# Reading the interface of a minibinder against a DUF2141 protein

The target is a DUF2141 domain-containing protein from Novosphingobium sp. PC22D: MNKYLAAPAAAIVALGLATSAPAAAQYRQEIRNDMSKCTRGSSSAVMVTVDGIKNSIGPVRVQAYNATSGEWLKKGKWLKRIEVPAKAGTMTFCLPVPGPGNYAIAVRHDANDNGDTDITIDGGGMSNNPSITIFNLGKPSYTKTAFPVGDGVKSIRIQMKYM

The starting design is an 81-residue, four-helix minibinder: SALRRFIQRIIDFLADVADNSSDAQLRALARRHRRAFRQLLAAAGDDDDDDDDLRTAFRRFTSSPAFKNFLKRLSFHYMSQ

Structure prediction before any mutation:
């Protein structure tokens, strides 16, 4: 009575699906500038040409927003963010957007002067190149920065302004 | 007057920046410019005949390179969020 038989160890095949971090990083839209999304036949996107970038020091950041009072220039309320090394002169960016609608763009250049101690040269720009005045307290209304995007690529130009 | 009320709103806005901004340099500039706008109102007094002088001083101050640079710094701060 009562057998002691060790059952053969059943091999448990645990197929863990681990996605590689490098592959996931390729699809984040917060940093990368993927110009292949702004070609003929592309879905709704904004192709932003930024003129007047002063130097190639530090990053340029480009952010797309829904053109609404609750989202325009509100902390963390951007839809898409690109952040890449600056190149003096003109740069072009591609910001895919969820679909047809009204959008607004903000651009920031946060440059440190290379070879000098911690000097930051700030630059910025907005869609439609609105004036910065005391009457808007440095923050133009979304109605001044808004532009429509249809089913394809909308091209706009932004002029950088510096301190 | 409408101008005096507008300047008071600027003073109140700068008080909020001075108390609440995460940028220490921006807070210091907000305090400086708030003080300058308070001095503009104080120099104008309560006499309605002084609004032309107040308007001239306001335009001169807000057109200065220093103040325009402050507005740019404010604007770029909003873009960094």
């Amino acid at each position: 009575m009562n057998k002691y038989l060790a059952a053969p160890a059943a091999a448990i095949v645990a197929l863990g699906l681990a996605t590689s971090a490098p592959a996931a990083a390729q699809y984040r839209q917060e940093i990368r500038n993927d110009m292949s999304k702004c070609t003929r036949g592309s879905s709704s996107a904004v192709m932003v040409t930024v003129d007047g970038i002063k130097n190639s020091i530090g990053p340029v950041r480009v952010q797309a927003y829904n053109a609404t009072s609750g989202e325009w220039l509100k902390k963390g309320k951007w839809l898409k963010r690109i952040e890449v090394p600056a190149k003096a002169g003109t740069m072009t960016f591609c910001l895919p957007v969820p679909g047809p609608g009204n959008y607004a763009i903000a651009v920031r250049h946060d440059a440190n002067d290379n070879g000098d101690t911690d000097i930051t040269i700030d630059g910025g720009g907005m869609s439609n190149n609105p004036s910065i005045t005391i009457f808007n307290l440095g923050k133009p209304s979304y109605t001044k920065t808004a532009f429509p995007v249809g089913d394809g690529v909308k091209s706009i130009r932004i002029q950088m302004k510096y301190m | 007057s409408a101008l005096r009320r507008f300047i008071q709103r600027i003073i109140d806005f700068l008080a909020d920046v001075a108390d609440n901004s995460s940028d220490a340099q921006l807070r210091a500039l907000a305090r400086r410019h708030r003080r300058a706008f308070r001095q503009l109102l104080a120099a104008a007094g309560d006499d309605d005949d002084d609004d032309d002088d107040l308007r001239t001083a306001f335009r001169r101050f807000t057109s200065s390179p220093a103040f325009k640079n402050f507005l740019k710094r404010l604007s770029f701060h909003y873009m960094s969020q």

At the site, a target loop presents hydrophobic I132, I134, F135 and L137 to binder helices 1, 3 and 4. Helix 4 also lies across target strands carrying A106, R108 and G123 to M126, and reaches the target's L73, K75 and M163.

All structures and effects on binding here are computed predictions rather than measurements. Each variant is made from the best design so far, the incumbent, and compared with it.

## 1. K72F/F76L

When it comes to K72F/F76L, predicted binding gets better. Binder position 72 trades a hydrogen bond to the target's Y162 backbone for aromatic packing along K161, Y162 and M163. The binder's smaller L76 keeps target R108, D122 and G123 but lets go of G124 and M163. Either replacement could account for the gain, and both carry forward.

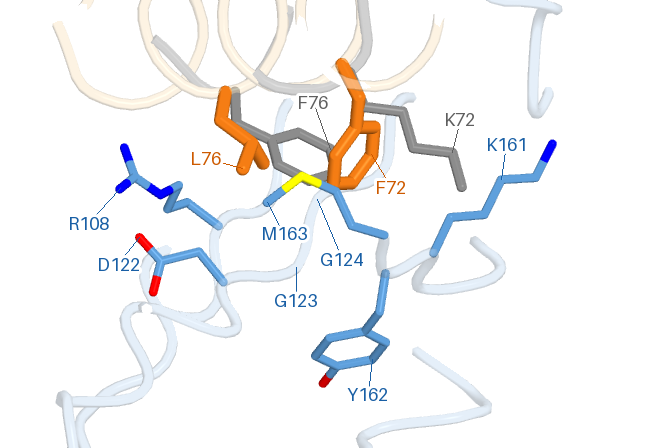
K72F/F76L, with old side chains gray, new ones orange and target residues blue, including R108, D122, Y162 and M163. These views use one predicted model apiece and draw its polar contacts as dashes; the text follows the consensus of the predictions, so the two can differ.

## 2. H77Y

Predicted affinity for the H77Y variant goes up. On binder helix 4, histidine only grazes target R108, and tyrosine has no consistent partner, so the contacts leave the gain unexplained. H77Y joins the incumbent.

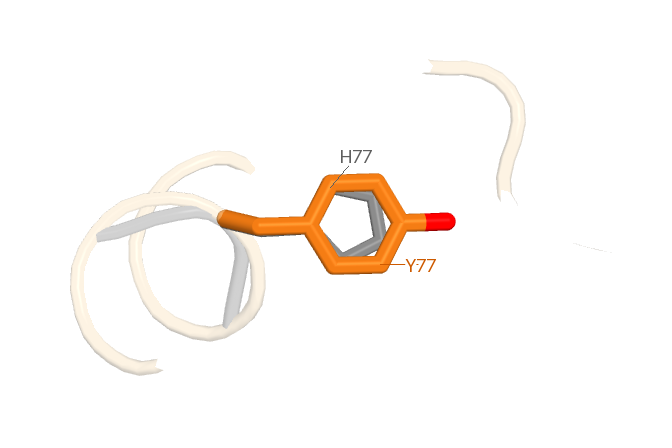
H77Y, with no target residue close enough to draw.

## 3. L71N

In the computational screen, L71N is predicted to weaken binding sharply. The helix 4 leucine rests against target T133, I134 and L137, whereas asparagine hydrogen-bonds to the backbone of T133 and G138. Those bonds apparently cannot repay the lost hydrophobic packing, and the binder keeps L71.

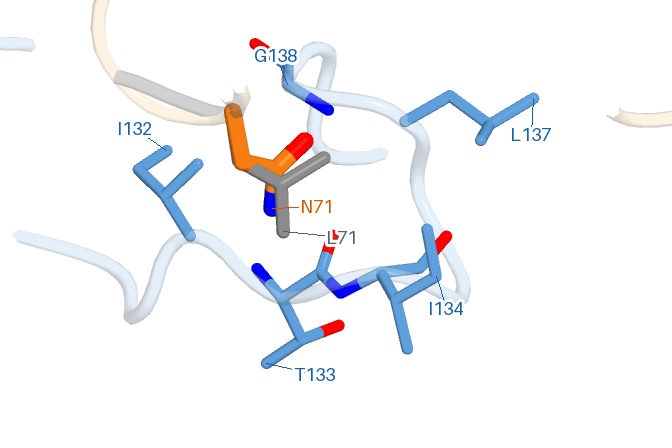
L71N beside target I132, T133, I134, L137 and G138.

## 4. F6L/I10Y

Introducing F6L/I10Y into helix 1 greatly lowers modelled affinity. Binder F6 covers target I134 and F135, but leucine holds neither. The binder's Y10 keeps target I134 and adds L137. Lost aromatic cover or crowding by tyrosine could be responsible, and the pair is dropped.

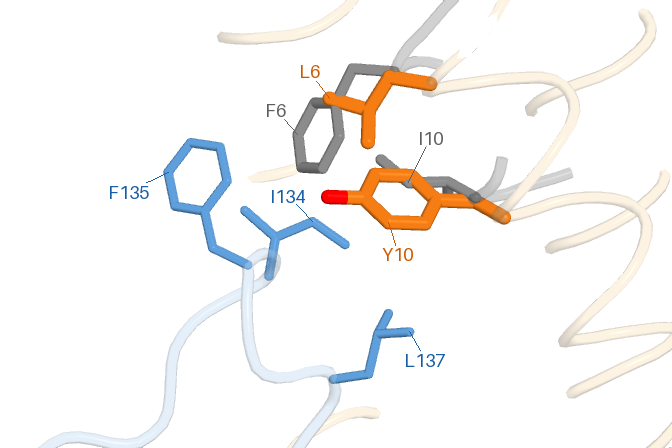
F6L/I10Y with target I134, F135 and L137.

## 5. F6R/H33N

F6R/H33N leaves the design a weaker predicted binder. Arginine retains target F135 but loses I134, while binder position 33, on helix 2, has no lasting target contact either way. Charge beside a greasy patch is the likelier culprit, though the replacements are not tested separately.

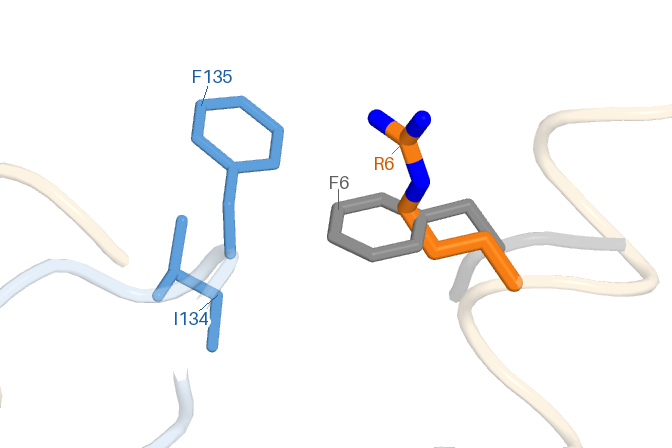
F6R near target I134 and F135.

## 6. M79D

With M79D, computed binding gets worse. This helix 4 methionine lies on target A106, G124 and M126. Aspartate leaves that surface, forming a salt bridge with target R61 and touching L73. Covering the nonpolar strand surface seems worth more than the new charge pair.

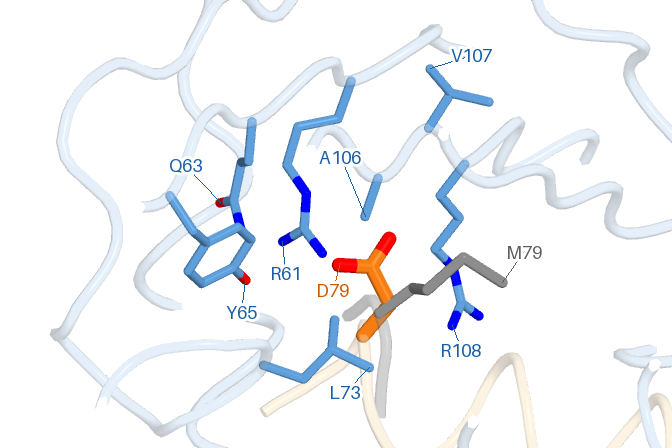
M79D among target residues including R61, L73, A106 and R108.

## 7. F13R

Expected affinity for the F13R variant goes down. On helix 1, arginine still touches target L137, as phenylalanine does, and adds a hydrogen bond to the N136 backbone. An uncharged ring is probably the better partner for that leucine, so the incumbent stands.

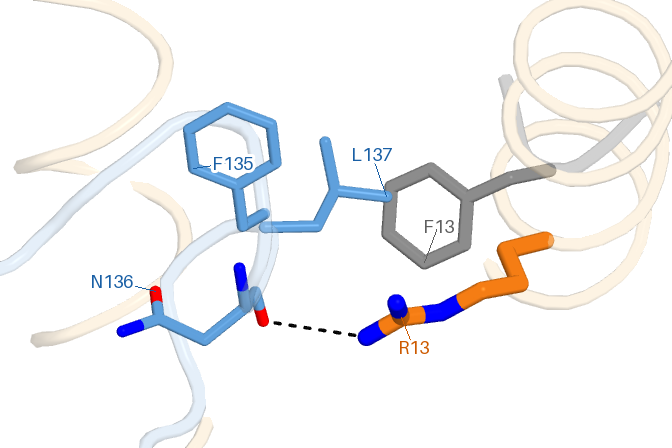
F13R beside target F135, N136 and L137.

## 8. N69M/Y78I

The screen predicts much weaker binding for N69M/Y78I, both on helix 4. Binder position 69 loses its contact with target M163. At binder position 78, isoleucine keeps target L73 and K139 but misses G138, and its branched shape generally suits helices less well. Either loss, or both, may matter.

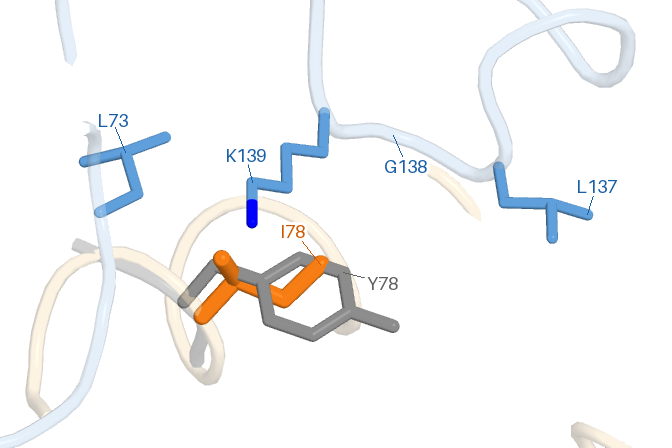
Y78I with target L73, L137, G138 and K139.

## 9. Q25L

Introducing Q25L keeps predicted affinity about the same. Neither side chain at this helix 2 position engages the target steadily, which fits the neutral result. The incumbent keeps Q25.

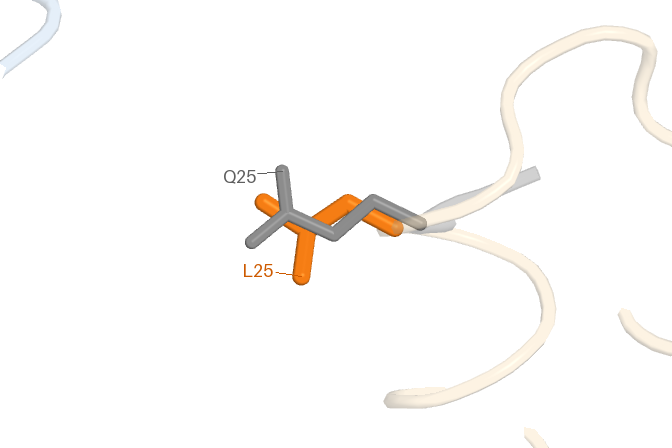
Q25L, with no target residue near enough to show.

## 10. Y78L

Y78L makes for a weaker binder in the prediction. Leucine preserves the contacts with target L73 and K139 but lacks tyrosine's contact with G138. Hydrophobicity alone appears insufficient here, and the ring's reach or flat face may be what counts.

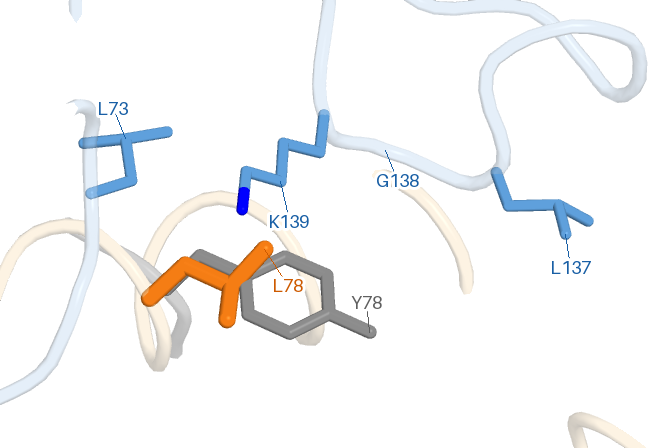
Y78L beside target L73, L137, G138 and K139.

## 11. Y78D

As for Y78D, modelled binding gets worse. The short aspartate only brushes target Y65, L73 and K139, forming no salt bridge with the lysine. Like isoleucine and leucine, it misses target G138, which again suggests that tyrosine's size is useful.

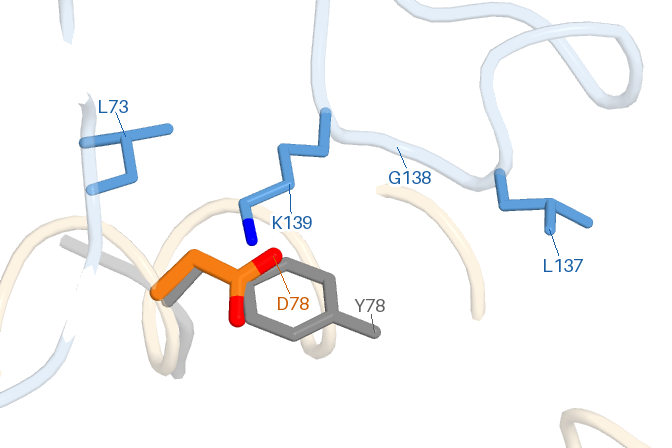
Y78D near target L73, L137, G138 and K139.

## 12. F13K/F58I

Predicted affinity for the F13K/F58I variant falls. Binder K13 still meets target L137, while position 58 on helix 3 loses its faint touch on target I134. The result echoes F13R and may reflect charge against leucine, although F58I could contribute.

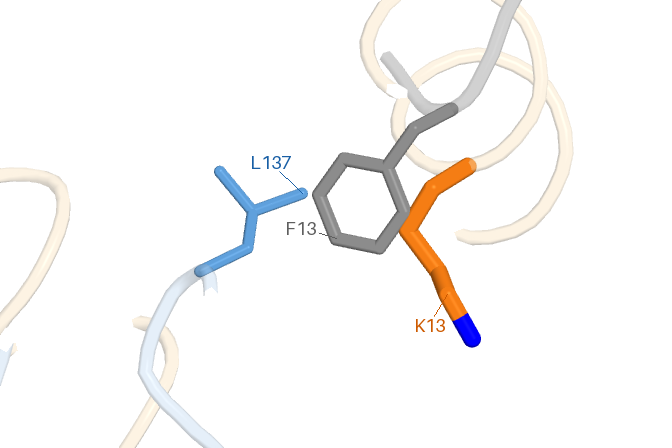
F13K next to target L137.

## 13. F72Y/Q81Y

In the screen, F72Y/Q81Y is predicted to weaken binding. Binder Y72 gains hydrogen bonds to the target backbone at D122 and K161 and reaches I119, but stops packing against G123 and K161. At the binder's tip, Y81 keeps target K75 and adds K74, yet loses a backbone hydrogen bond with G76. The cost cannot be assigned to either alone.

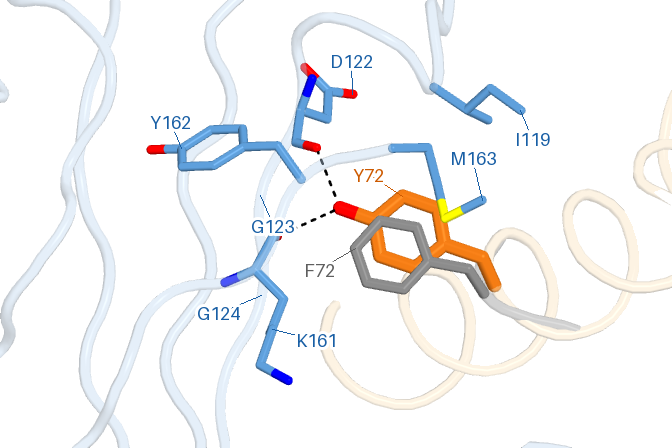
F72Y with target residues including I119, D122, K161, Y162 and M163.

## 14. F13R/S75G

Introducing F13R/S75G lowers expected affinity. Binder R13 hydrogen-bonds to the target backbone at N136 and L137. On helix 4, glycine gives up serine's packing against target I132 and scarcely reaches G138. F13R is already unfavorable alone, so glycine's share is uncertain.

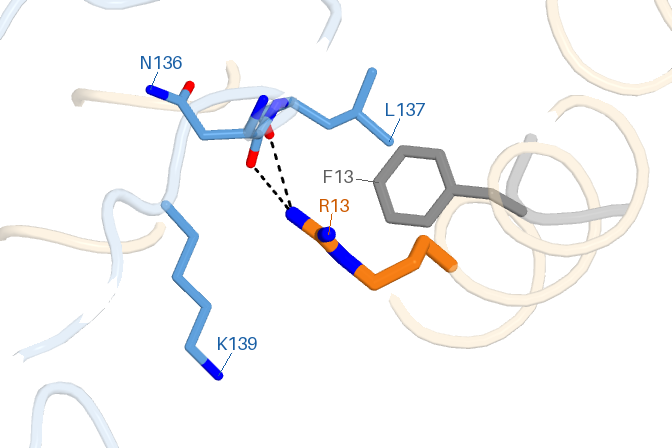
F13R beside target N136, L137 and K139.

## 15. F58D/S75V

F58D/S75V leaves a far weaker predicted binder. Binder position 58 still just skims target I134, now carrying a charge. Valine adds target M126 to serine's I132 and G138, but binder L71, L76 and Y78 lose target T133, G123 and G138, respectively. Its bulk may displace helix 4, though aspartate could also be costly.

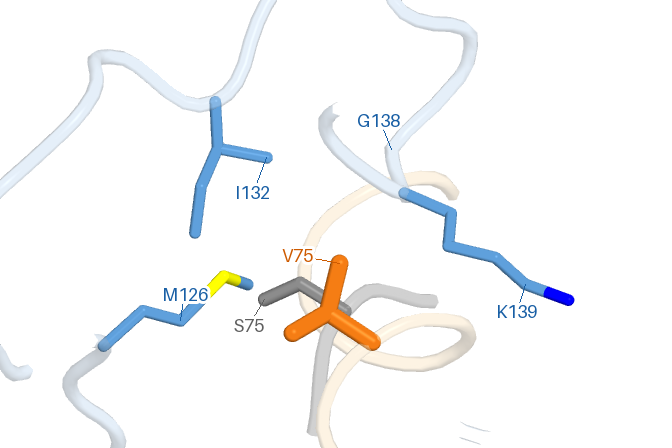
S75V among target M126, I132, G138 and K139.

## 16. I10V/K68Q

When it comes to I10V/K68Q, predicted binding improves. The binder's smaller V10 keeps target I134, and binder F58 now settles against it too. On helix 4, Q68 grazes target I132, where lysine has no steady contact. Binder L76 and S80 lose hydrogen bonds to target R108, so the contacts give no clean explanation. Both replacements enter the incumbent.

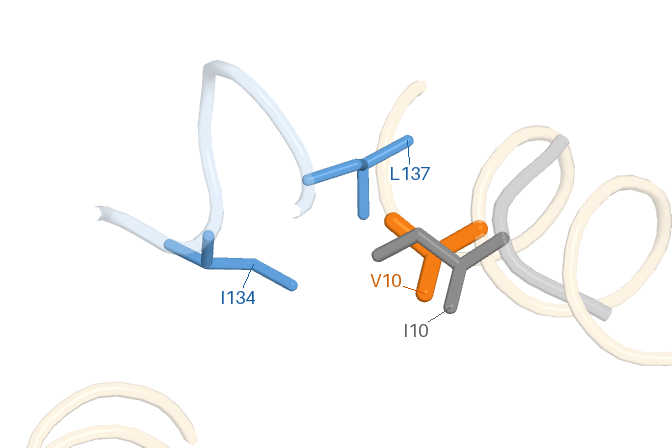
I10V with target I134 and L137.

## 17. S75A

Computed affinity for the S75A variant stays about the same. Alanine fits against target I132 and G138 just as serine does, suggesting that small size matters more than the hydroxyl. The incumbent retains S75.

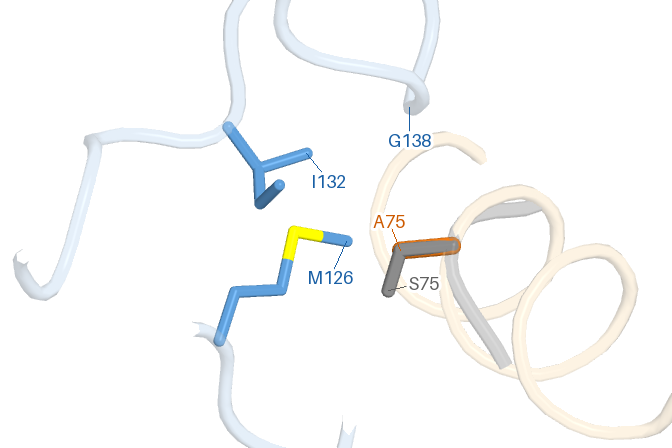
S75A beside target M126, I132 and G138.

## 18. F61Y/T62A

The screen predicts essentially unchanged binding for F61Y/T62A on helix 3. Binder position 61 has no regular target partner with either ring, and alanine preserves threonine's contact with target I134. Neither replacement is kept.

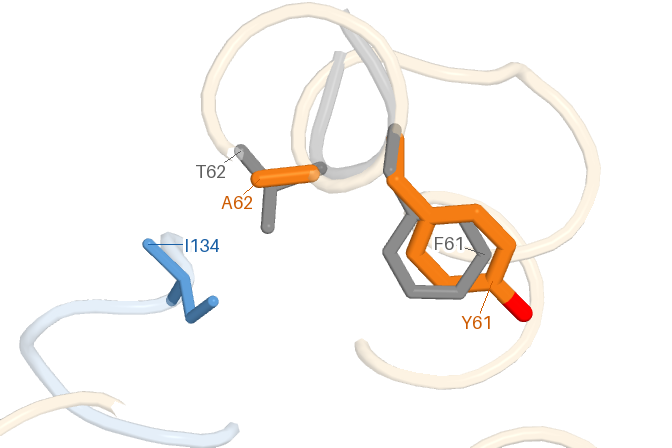
F61Y/T62A near target I134, with the old binder laid onto the new pose.

## The final design and what this target wants

The best design carries I10V/K68Q/K72F/F76L/H77Y and is predicted to bind far better than the start, with a confidently modelled interface: SALRRFIQRVIDFLADVADNSSDAQLRALARRHRRAFRQLLAAAGDDDDDDDDLRTAFRRFTSSPAFQNFLFRLSLYYMSQ

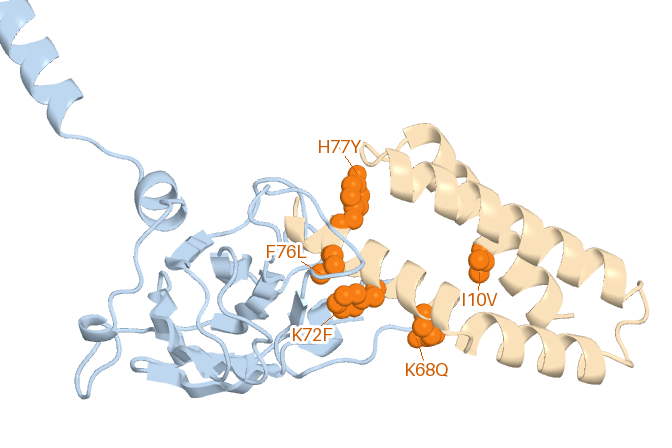
The final complex, with the target pale blue, the binder pale orange and side chains that differ from the start as orange spheres.

The predictions favor hydrophobic cover over the target's I134, F135 and L137. The binder supplies it with aromatic F6 and F13, a compact aliphatic residue at 10 and leucine at 71, supported by F58, T62 and F67.

Along binder helix 4, they favor serine or alanine at 75 against target I132 and G138, tyrosine at 78 across L73, G138 and K139, and methionine at 79 over A106, G124 and M126. Binder F72, against the target's C-terminus, is favored together with L76, as V10 is with Q68. Binder Y77 helps without an evident contact.

The main thing the predictions discourage is trading nonpolar packing for polar contacts: replacements at binder positions 13, 71 and 79 lower predicted affinity despite new hydrogen bonds or a salt bridge. They also argue against shrinking binder Y78 and, on the less certain evidence of paired replacements, against removing the ring at 6 or adding bulk at 10 or 75.